# Designing an antibody Fv against an ATP synthase alpha subunit domain

The target, an ATP synthase alpha subunit C-terminal domain-containing protein from a Verrucomicrobiota bacterium, is shown here as what may be a single domain: MEEQVAVMWAMQNGYLDAVPVDRVKEYQLKLQDWLQTRKTALLGAIREKKELDKDLESQLKAALDEFKTTWR

The starting Fv, numbered sequentially along its heavy (H:) and light (L:) chains, is: VH: EVQLVESGAEVKKPGASVKVSCKASGYTEGIHFITWVRQAPGQGLEWMGWIIQQYDFENYAQRLQGRVTMTTDTSTSTAYMELRSLRSDDTAVYYCARFYYYGGGGKLKFLVPWGQGTLVTVSS VL: DIQMTQSPSSLSASVGDRVTITCRASQSISSFLNWYQQKPGKAPKLLISAAKYLQSGVPSRFSGSGSGTDFTLTISSLQPDDFATYYCQQTFDPDRTFGQGTKLEIK

Backbone model:
Amino acid sequence: MEEQVAVMWAMQNGYLDAVPVDRVKEYQLKLQDWLQTRKTALLGAIREKKELDKDLESQLKAALDEFKTTWR
Amino acid sequence: EVQLVESGAEVKKPGASVKVSCKASGYTEGIHFITWVRQAPGQGLEWMGWIIQQYDFENYAQRLQGRVTMTTDTSTSTAYMELRSLRSDDTAVYYCARFYYYGGGGKLKFLVPWGQGTLVTVSS
Amino acid sequence: DIQMTQSPSSLSASVGDRVTITCRASQSISSFLNWYQQKPGKAPKLLISAAKYLQSGVPSRFSGSGSGTDFTLTISSLQPDDFATYYCQQTFDPDRTFGQGTKLEIK
């Protein structure tokens, strides 16, 4: 649930727009795995709150910016 | 491809509630963000909120917090927006939109279909 | 809350003209800005996400630019189909506010 919410939020906010169409699925899967490994507390907070308030969106932006530096 | 059909126009009195429906036809599997936007006559667009189809997960505009509830019925592929304690300045066309990915073979397209709009008139 | 101010409120232009519409945020919103097109009696249509990324099916004569507080939508060579009202929307805050709109009319 929370991983899919994070990925869809990233897509809505342009994080996947530079990703080639034939690599979008690869990006999605790698981002989900990375979040589960590196951002467990963030995912837990999303699961419990069942909304993306300003604090959670700020944490998502930071996490997505960090992941972007590792994407090749 | 998903097509969205909204419920018909409504006339309400101040203090009443309205519940607008937005039925999706076609592919509705996967995660869909469902957004509601309204537009008063001759005015601009106002974002009302969004909800995720599969989860009880929603955010509402601060100006509407406490007066609006958005829900889904997955068995009928229908989203609902209920606005309570109606005032004359709630007179508007209410639009729904779905943000989703569609595709196969490892390729995905990002799609944003809109409903046709529902006029809600609030008058005494 | 983040207020979005568009300018001009309306403009008249001819087919073939280069048109520029601006959007200013009351605080930095990074690149979290969408552009929408709306024709009378029709639902809005998303044109551009994240300030500069064209949605599928949007003609290449549309472009977006900017970050921080100042954003621009440009139509490089105006076509008859482009006469509409254009809205920006910030997606930086959960309360995703729209600008007031810019009406583009035929001269």
């Amino acid at each position: 649930m929370e991983e899919q919410v994070a990925v869809m939020w990233a897509m809505q906010n342009g994080y996947l727009d530079a990703v080639p169409v034939d690599r979008v699925k690869e990006y999605q899967l790698k981002l989900q795995d990375w979040l589960q490994t590196r951002k467990t507390a963030l995912l837990g907070a999303i699961r419990e709150k069942k909304e993306l308030d300003k604090d959670l969106e700020s944490q998502l932006k930071a996490a997505l910016d960090e992941f972007k530096t590792t994407w090749r | 491809e998903v097509q969205l059909v909204e419920s018909g126009a409504e006339v309400k009195k101040p203090g009443a509630s309205v519940k607008v429906s937005c039925k999706a036809s076609g592919y509705t599997e996967g995660i869909h963000f469902i957004t509601w936007v309204r537009q008063a006559p001759g005015q601009g667009l106002e974002w009302m909120g969004w909800i995720i189809q599969q989860y009880d997960f929603e955010n509402y505009a601060q100006r509407l917090q406490g007066r609006v509830t958005m829900t889904t019925d997955t068995s009928t592929s229908t989203a609902y927006m209920e606005l309570r304690s109606l005032r004359s300045d709630d007179t508007a066309v209410y639009y729904c939109a779905r943000f989703y990915y569609y595709g196969g073979g490892g390729k995905l397209k990002f799609l944003v279909p809109w409903g046709q709009g529902t006029l809600v008139t609030v008058s005494s | 809350d983040i207020q979005m101010t568009q300018s001009p409120s309306s403009l008249s232009a001819s087919v073939g003209d280069r048109v520029t519409i601006t959007c200013r945020a009351s605080q930095s919103i990074s690149s979290f800005l969408n552009w929408y097109q709306q024709k009378p009696g029709k639902a809005p249509k998303l044109l551009i996400s994240a300030a500069k990324y064209l949605q599928s099916g949007v003609p290449s004569r549309f472009s977006g630019s900017g970050s921080g507080t100042d954003f621009t939508l440009t139509i490089s060579s105006l076509q008859p189909d482009d006469f509409a009202t254009y809205y920006c929307q910030q997606t930086f805050d959960p309360d995703r506010t729209f600008g007031q709109g810019t009406k583009l009319e035929i001269k």

All structures and outcomes here are computed predictions, and no binding has been measured.

## 1. L:P94A

What happens when alanine replaces the proline in CDR-L3? L:P94A is predicted to impair binding. Neither the starting design nor the mutant can be placed reliably on the target, so contacts cannot explain the difference. The starting sequence remains the working design.

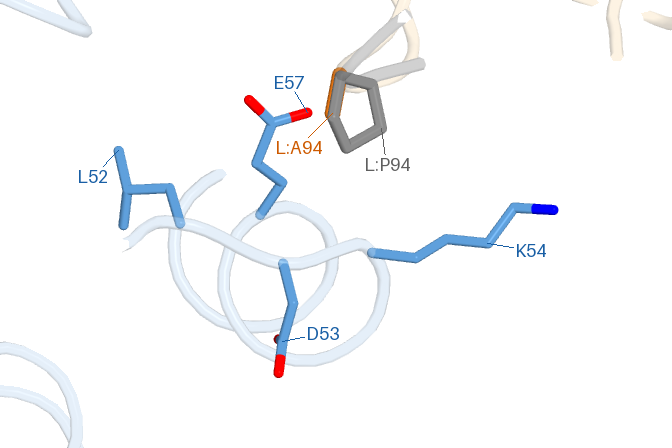
L:P94A is shown near the target's Leu52, Asp53, Lys54 and Glu57, with the old side chain gray, the new one orange and target residues blue. Only one of the repeated predictions is pictured each time, with dashes for its possible hydrogen bonds; only those that persist from model to model count as bonds in the text.

## 2. H:E58K

How does reversing a charge in CDR-H2 affect the design? H:E58K is a better predicted binder. The Fv now settles into a defined pose, where the backbone of H:Lys58 hydrogen-bonds to that of the target's Lys50. Such a bond does not require lysine, so the benefit may be indirect, perhaps through the loop's charge or shape. This mutant becomes the working design.

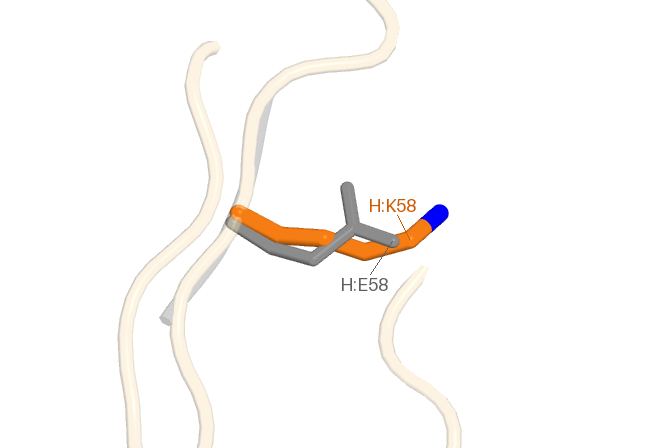
H:E58K is shown with no target residue near enough to draw.

## 3. H:K109R

Does it matter which basic residue sits at position 109 of CDR-H3? H:K109R leaves predicted binding essentially unchanged. Neither side chain makes a lasting contact with the target, which probably explains the indifference. The working design keeps lysine.

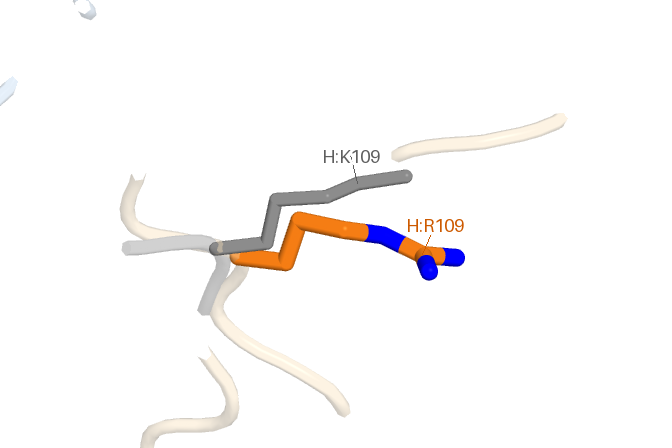
H:K109R is shown without target residues, as none lies close by.

## 4. L:P94V

Can valine, a hydrophobic residue of similar size, stand in for the CDR-L3 proline? L:P94V brings a large predicted loss. In the working design, L:Pro94 rests against the target's Asp53, Lys54 and Glu57, where a loop enters a helix. The mutant has no dependable pose. Proline's ring restricts the backbone and may hold CDR-L3 in a fitting shape, so it stays.

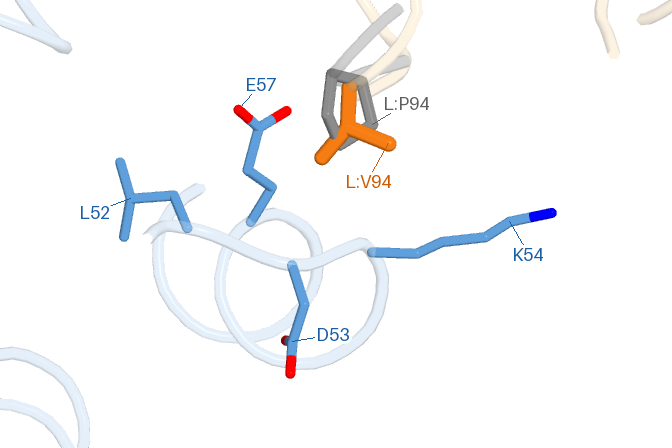
L:P94V is shown beside the target's Leu52, Asp53, Lys54 and Glu57.

## 5. H:Y55L

What comes of exchanging an aromatic ring in CDR-H2 for an aliphatic side chain? H:Y55L is a poorer predicted binder. H:Tyr55 lies against the target's Met1 and hydrogen-bonds to Gln4. Leucine keeps only the Met1 contact, and farther away H:Lys107 parts from the target's Val21. Shorter and lacking a hydroxyl, leucine seems unable to engage Gln4. Tyrosine is retained.

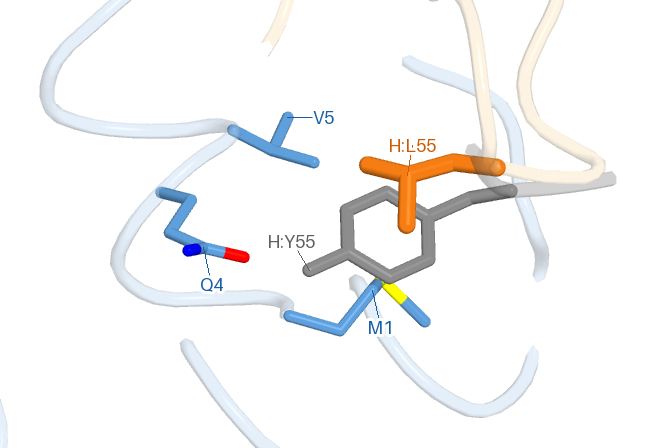
H:Y55L is shown with the target's Met1, Gln4 and Val5.

## 6. H:N59I

How does the design respond to a hydrophobic residue at position 59 of CDR-H2? H:N59I is predicted to impair binding severely. H:Asn59 hydrogen-bonds to the backbone of the target's Leu52, in a loop. An isoleucine side chain cannot form that bond, and the model no longer finds a convincing complex. The substitution is dropped.

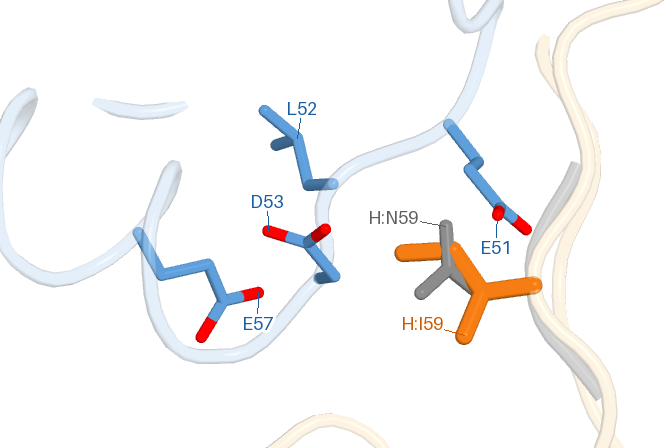
H:N59I is shown next to the target's Glu51, Leu52, Asp53 and Glu57.

## 7. H:N59W

What about tryptophan, which offers a broad ring and an NH group, at the same position? The result of H:N59W is a large predicted loss. Asparagine's bond to the target's Leu52 backbone gives way to an unresolved pose. Together with isoleucine, this suggests that the site needs a compact polar group in just the right place. H:Asn59 stays.

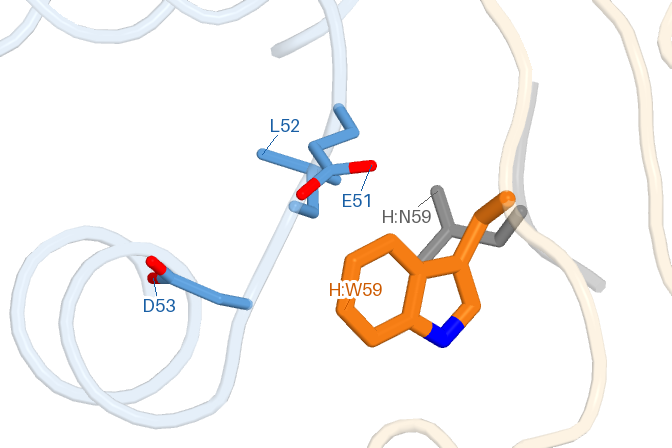
H:N59W is shown next to the target's Glu51, Leu52 and Asp53.

## 8. L:F32G

What follows from removing the side chain at position 32 of CDR-L1? L:F32G is a much poorer predicted binder. L:Phe32 sits against the target's Asn13, Tyr15 and Lys61, linking regions far apart in sequence. With glycine, the Fv's placement becomes uncertain, plausibly because nothing covers that surface. The working design keeps phenylalanine.

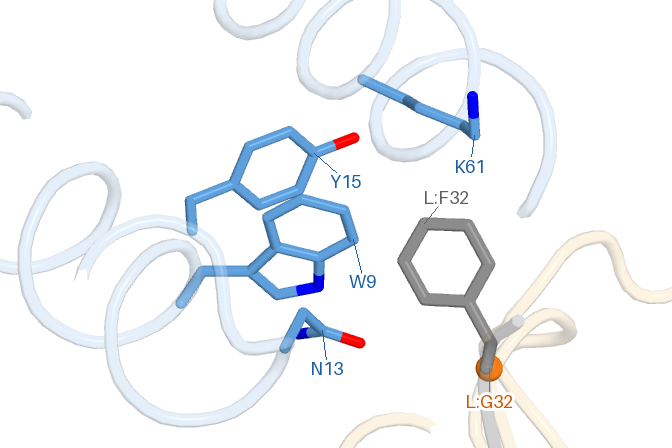
L:F32G is shown among the target's Trp9, Asn13, Tyr15 and Lys61.

## 9. H:F110K

How does a positive charge compare with an aromatic ring at position 110 of CDR-H3? H:F110K is predicted to improve binding. Phenylalanine leans on the target's Gln12, whereas lysine lies along Met11 and forms a salt bridge with Asp17. Its hydrocarbon stem and charged tip appear well matched to a nonpolar residue beside an acidic one.

The surroundings shift too. H:Tyr101 meets the target's Val24, L:Tyr53 meets Ala18, and L:Gln55 hydrogen-bonds to Asp17, while the backbone bond between H:Lys58 and the target's Lys50 disappears. The working design now carries H:E58K and H:F110K.

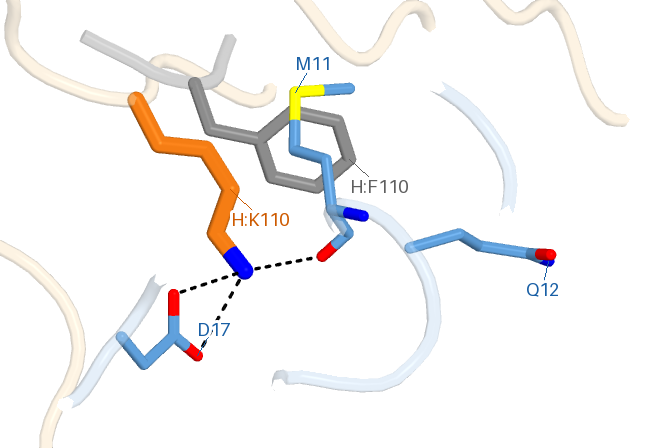
H:F110K is shown with the target's Met11, Gln12 and Asp17.

## 10. L:P94V

How does valine in CDR-L3 fare now that H:Lys110 is present? L:P94V gives a predicted loss, though a milder one than before. This time the complex holds: valine touches the target's Asp53 and Glu57 but misses Lys54, which proline also reaches. The added contacts around CDR-H3 may cushion the change. Proline stays.

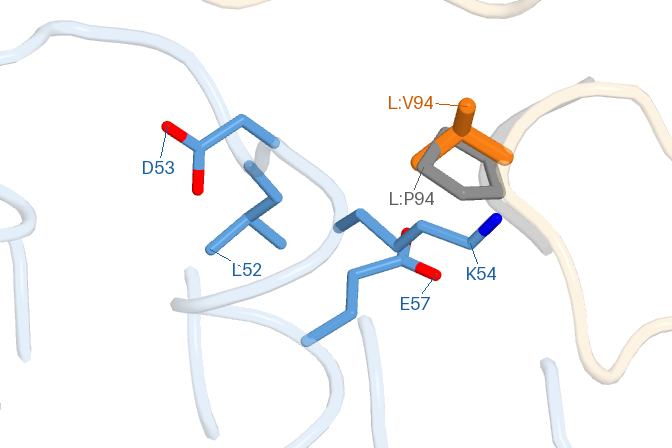
L:P94V is shown in the updated design beside the target's Leu52, Asp53, Lys54 and Glu57.

## 11. H:Y55L

And how does leucine in CDR-H2 fare in this background? H:Y55L is a far poorer predicted binder. Tyrosine here touches the target's Met1 and Gln4, leucine again reaches only Met1, and H:Lys107 loses its contact with the target's Asp22. Since tyrosine makes no hydrogen bond to Gln4 in this pose, the ring's reach and surface probably matter in themselves. The substitution is set aside.

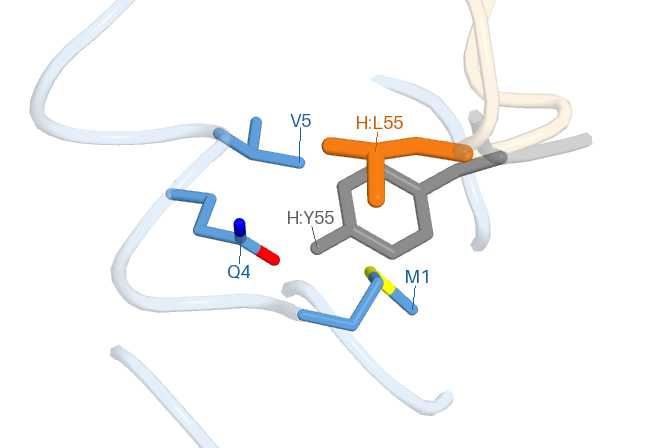
H:Y55L is shown in the updated design with the target's Met1, Gln4 and Val5.

## 12. L:P94E

What does an acidic residue do at position 94 of CDR-L3? L:P94E is predicted to impair binding greatly. Proline's fit against the target's Asp53, Lys54 and Glu57 is replaced by no reliable arrangement at all. Glutamate could pair with Lys54, but it may also be repelled by the acids. Because uncharged alanine and valine also fall short, losing the proline ring is the likelier common cause. L:Pro94 remains.

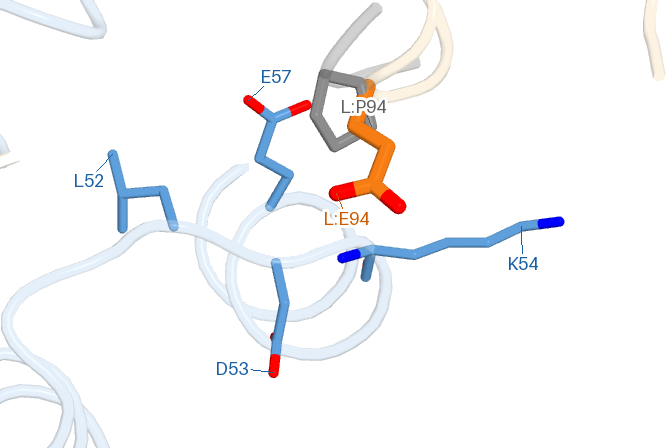
L:P94E is shown beside the target's Leu52, Asp53, Lys54 and Glu57.

## 13. L:T91D

Can aspartate take over from threonine in CDR-L3? A large predicted loss follows from L:T91D. L:Thr91 hydrogen-bonds to the target's Asn13, while the mutant cannot be positioned with confidence. Threonine's hydroxyl can donate or accept a hydrogen bond, whereas aspartate normally only accepts, and its charge may be costly to bury. Threonine is kept.

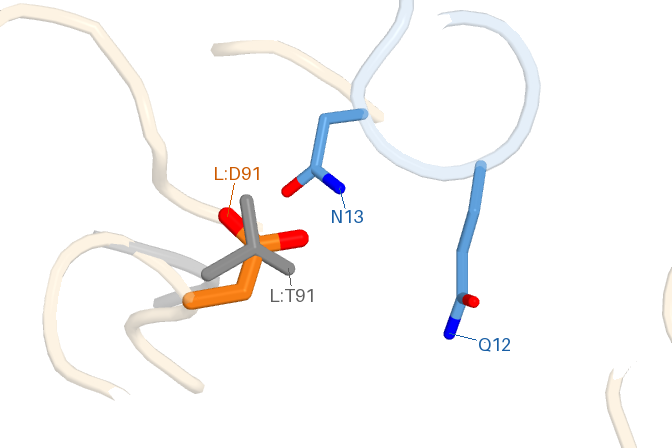
L:T91D is shown near the target's Gln12 and Asn13.

## 14. H:D56L

What is the effect of replacing an acid in CDR-H2 with leucine? H:D56L is a poorer predicted binder. H:Asp56 only grazes the target's Lys50, and leucine finds no consistent partner. So faint a contact hardly explains the result, though aspartate might attract Lys50 from a distance or support the loop's turn. The working design is unchanged.

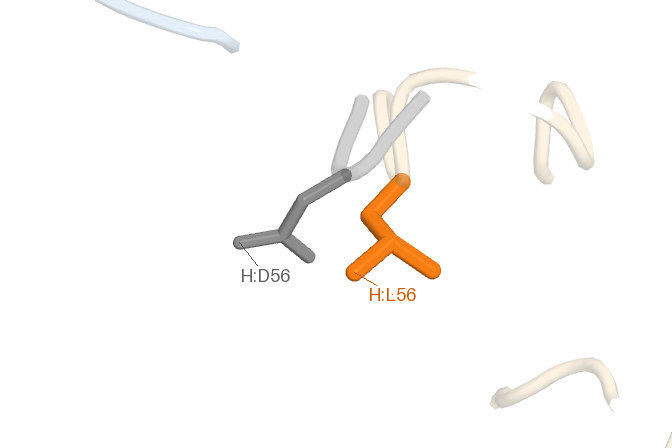
H:D56L is shown with no target residue within drawing range.

## 15. H:K110L

Would an uncharged aliphatic side chain serve at position 110 of CDR-H3? H:K110L is predicted to impair binding sharply. Leucine keeps neither lysine's contact with the target's Met11 nor its salt bridge with Asp17. The loop also loses contacts from H:Tyr101 to the target's Val24, H:Lys107 to Asp22 and H:Leu108 to Lys25, although H:Tyr101 gains a hydrogen bond to the Met11 backbone.

Both hydrophobic residues tried here trail lysine, suggesting that its charge helps anchor CDR-H3. H:Lys110 stays.

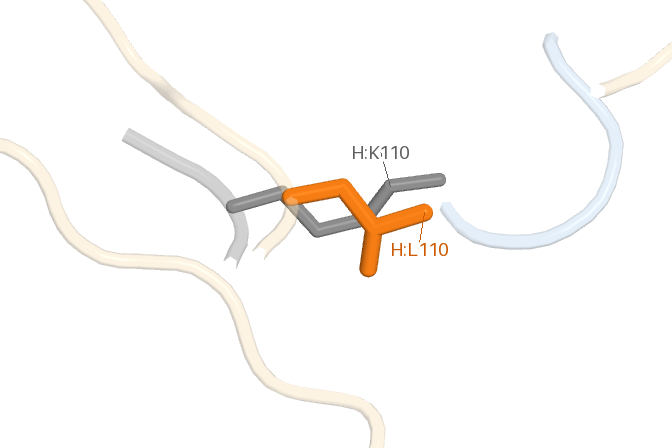
H:K110L is shown with the old binder laid onto the new pose and no target residue close enough to draw.

## 16. L:F32P

How does proline compare with phenylalanine in CDR-L1? L:F32P produces a large predicted loss. Proline maintains none of phenylalanine's contacts with the target's Asn13, Tyr15 and Lys61. In the other chain, H:Tyr101, H:Lys107 and H:Leu108 separate from the target's Val24, Asp22 and Lys25, respectively. As with glycine, the large ring is missing, and it may be what steadies the whole Fv on the target. L:Phe32 is retained.

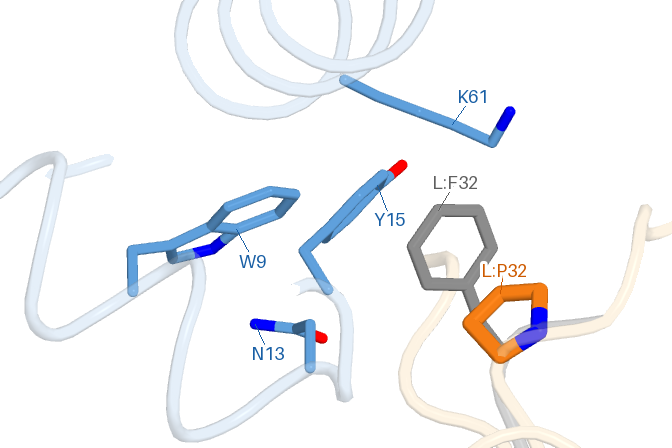
L:F32P is shown among the target's Trp9, Asn13, Tyr15 and Lys61.

## 17. H:K107R

Does the choice of basic residue matter at position 107 of CDR-H3? H:K107R yields a predicted gain. Both side chains lie against the target's Asp22, so the contacts alone do not account for it. Arginine's broad, flat charged group may suit this acidic loop residue, although no salt bridge is modelled. The substitution joins the working design.

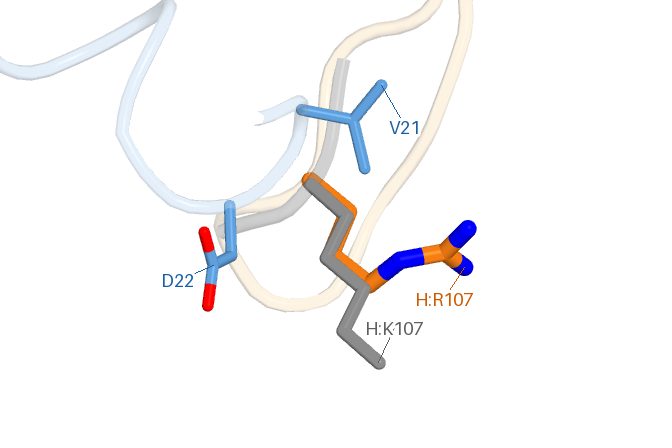
H:K107R is shown beside the target's Val21 and Asp22.

## The final design

The best design overall combines H:E58K, H:K107R and H:F110K. It is a far better predicted binder than the start, with an interface modelled at moderate confidence.

Its sequence is: VH: EVQLVESGAEVKKPGASVKVSCKASGYTEGIHFITWVRQAPGQGLEWMGWIIQQYDFKNYAQRLQGRVTMTTDTSTSTAYMELRSLRSDDTAVYYCARFYYYGGGGRLKKLVPWGQGTLVTVSS VL: DIQMTQSPSSLSASVGDRVTITCRASQSISSFLNWYQQKPGKAPKLLISAAKYLQSGVPSRFSGSGSGTDFTLTISSLQPDDFATYYCQQTFDPDRTFGQGTKLEIK

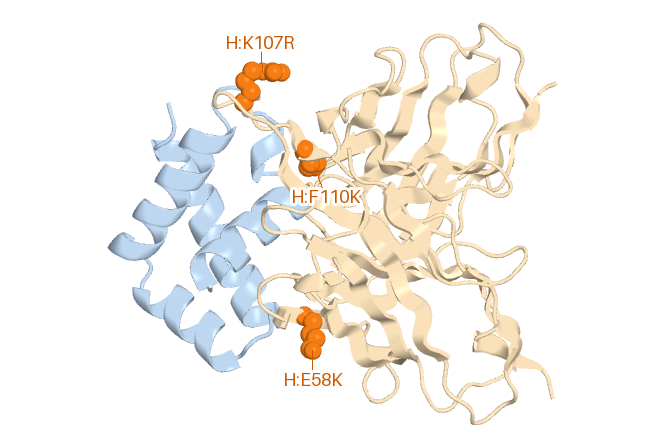
The whole final complex is shown with the target pale blue, the binder pale orange and the side chains that differ from the start as orange spheres.

## What this target wants from a binder

The predictions favor aromatic and hydrophobic side chains over the target's first helix and the loop around Leu52. H:Ile31, H:Phe33, H:Ile52 and H:Phe99 together cover the target's Gln4, Val5, Met8, Met11 and Gln12, while H:Trp50 and H:Phe57 meet Leu52. These roles come from the modelled structure alone. Substitutions directly support tyrosine at H:55, against the target's Met1 and Gln4, and phenylalanine at L:32, against Asn13, Tyr15 and Lys61.

Positive charge is favored where CDR-H3 faces the target's acids: lysine at H:110 for Asp17 and arginine at H:107 for Asp22. L:Ser49 and L:Gln55 also hydrogen-bond to Asp17, and H:Tyr101 and H:Leu108 cover the target's Val24. Lysine is preferred to glutamate at H:58, and aspartate to leucine at H:56, for less clear reasons.

Small polar residues are favored at H:59, where asparagine bonds to the target's Leu52 backbone, and at L:91, where threonine bonds to Asn13. Proline is preferred at L:94, between L:Asp93 and L:Arg96, which form salt bridges with the target's Lys54 and Glu57, respectively.

The predictions argue against shrinking the aromatics at H:55 and L:32, putting bulky hydrophobic residues at H:59 or H:110, making L:91 acidic, or giving up the proline at L:94.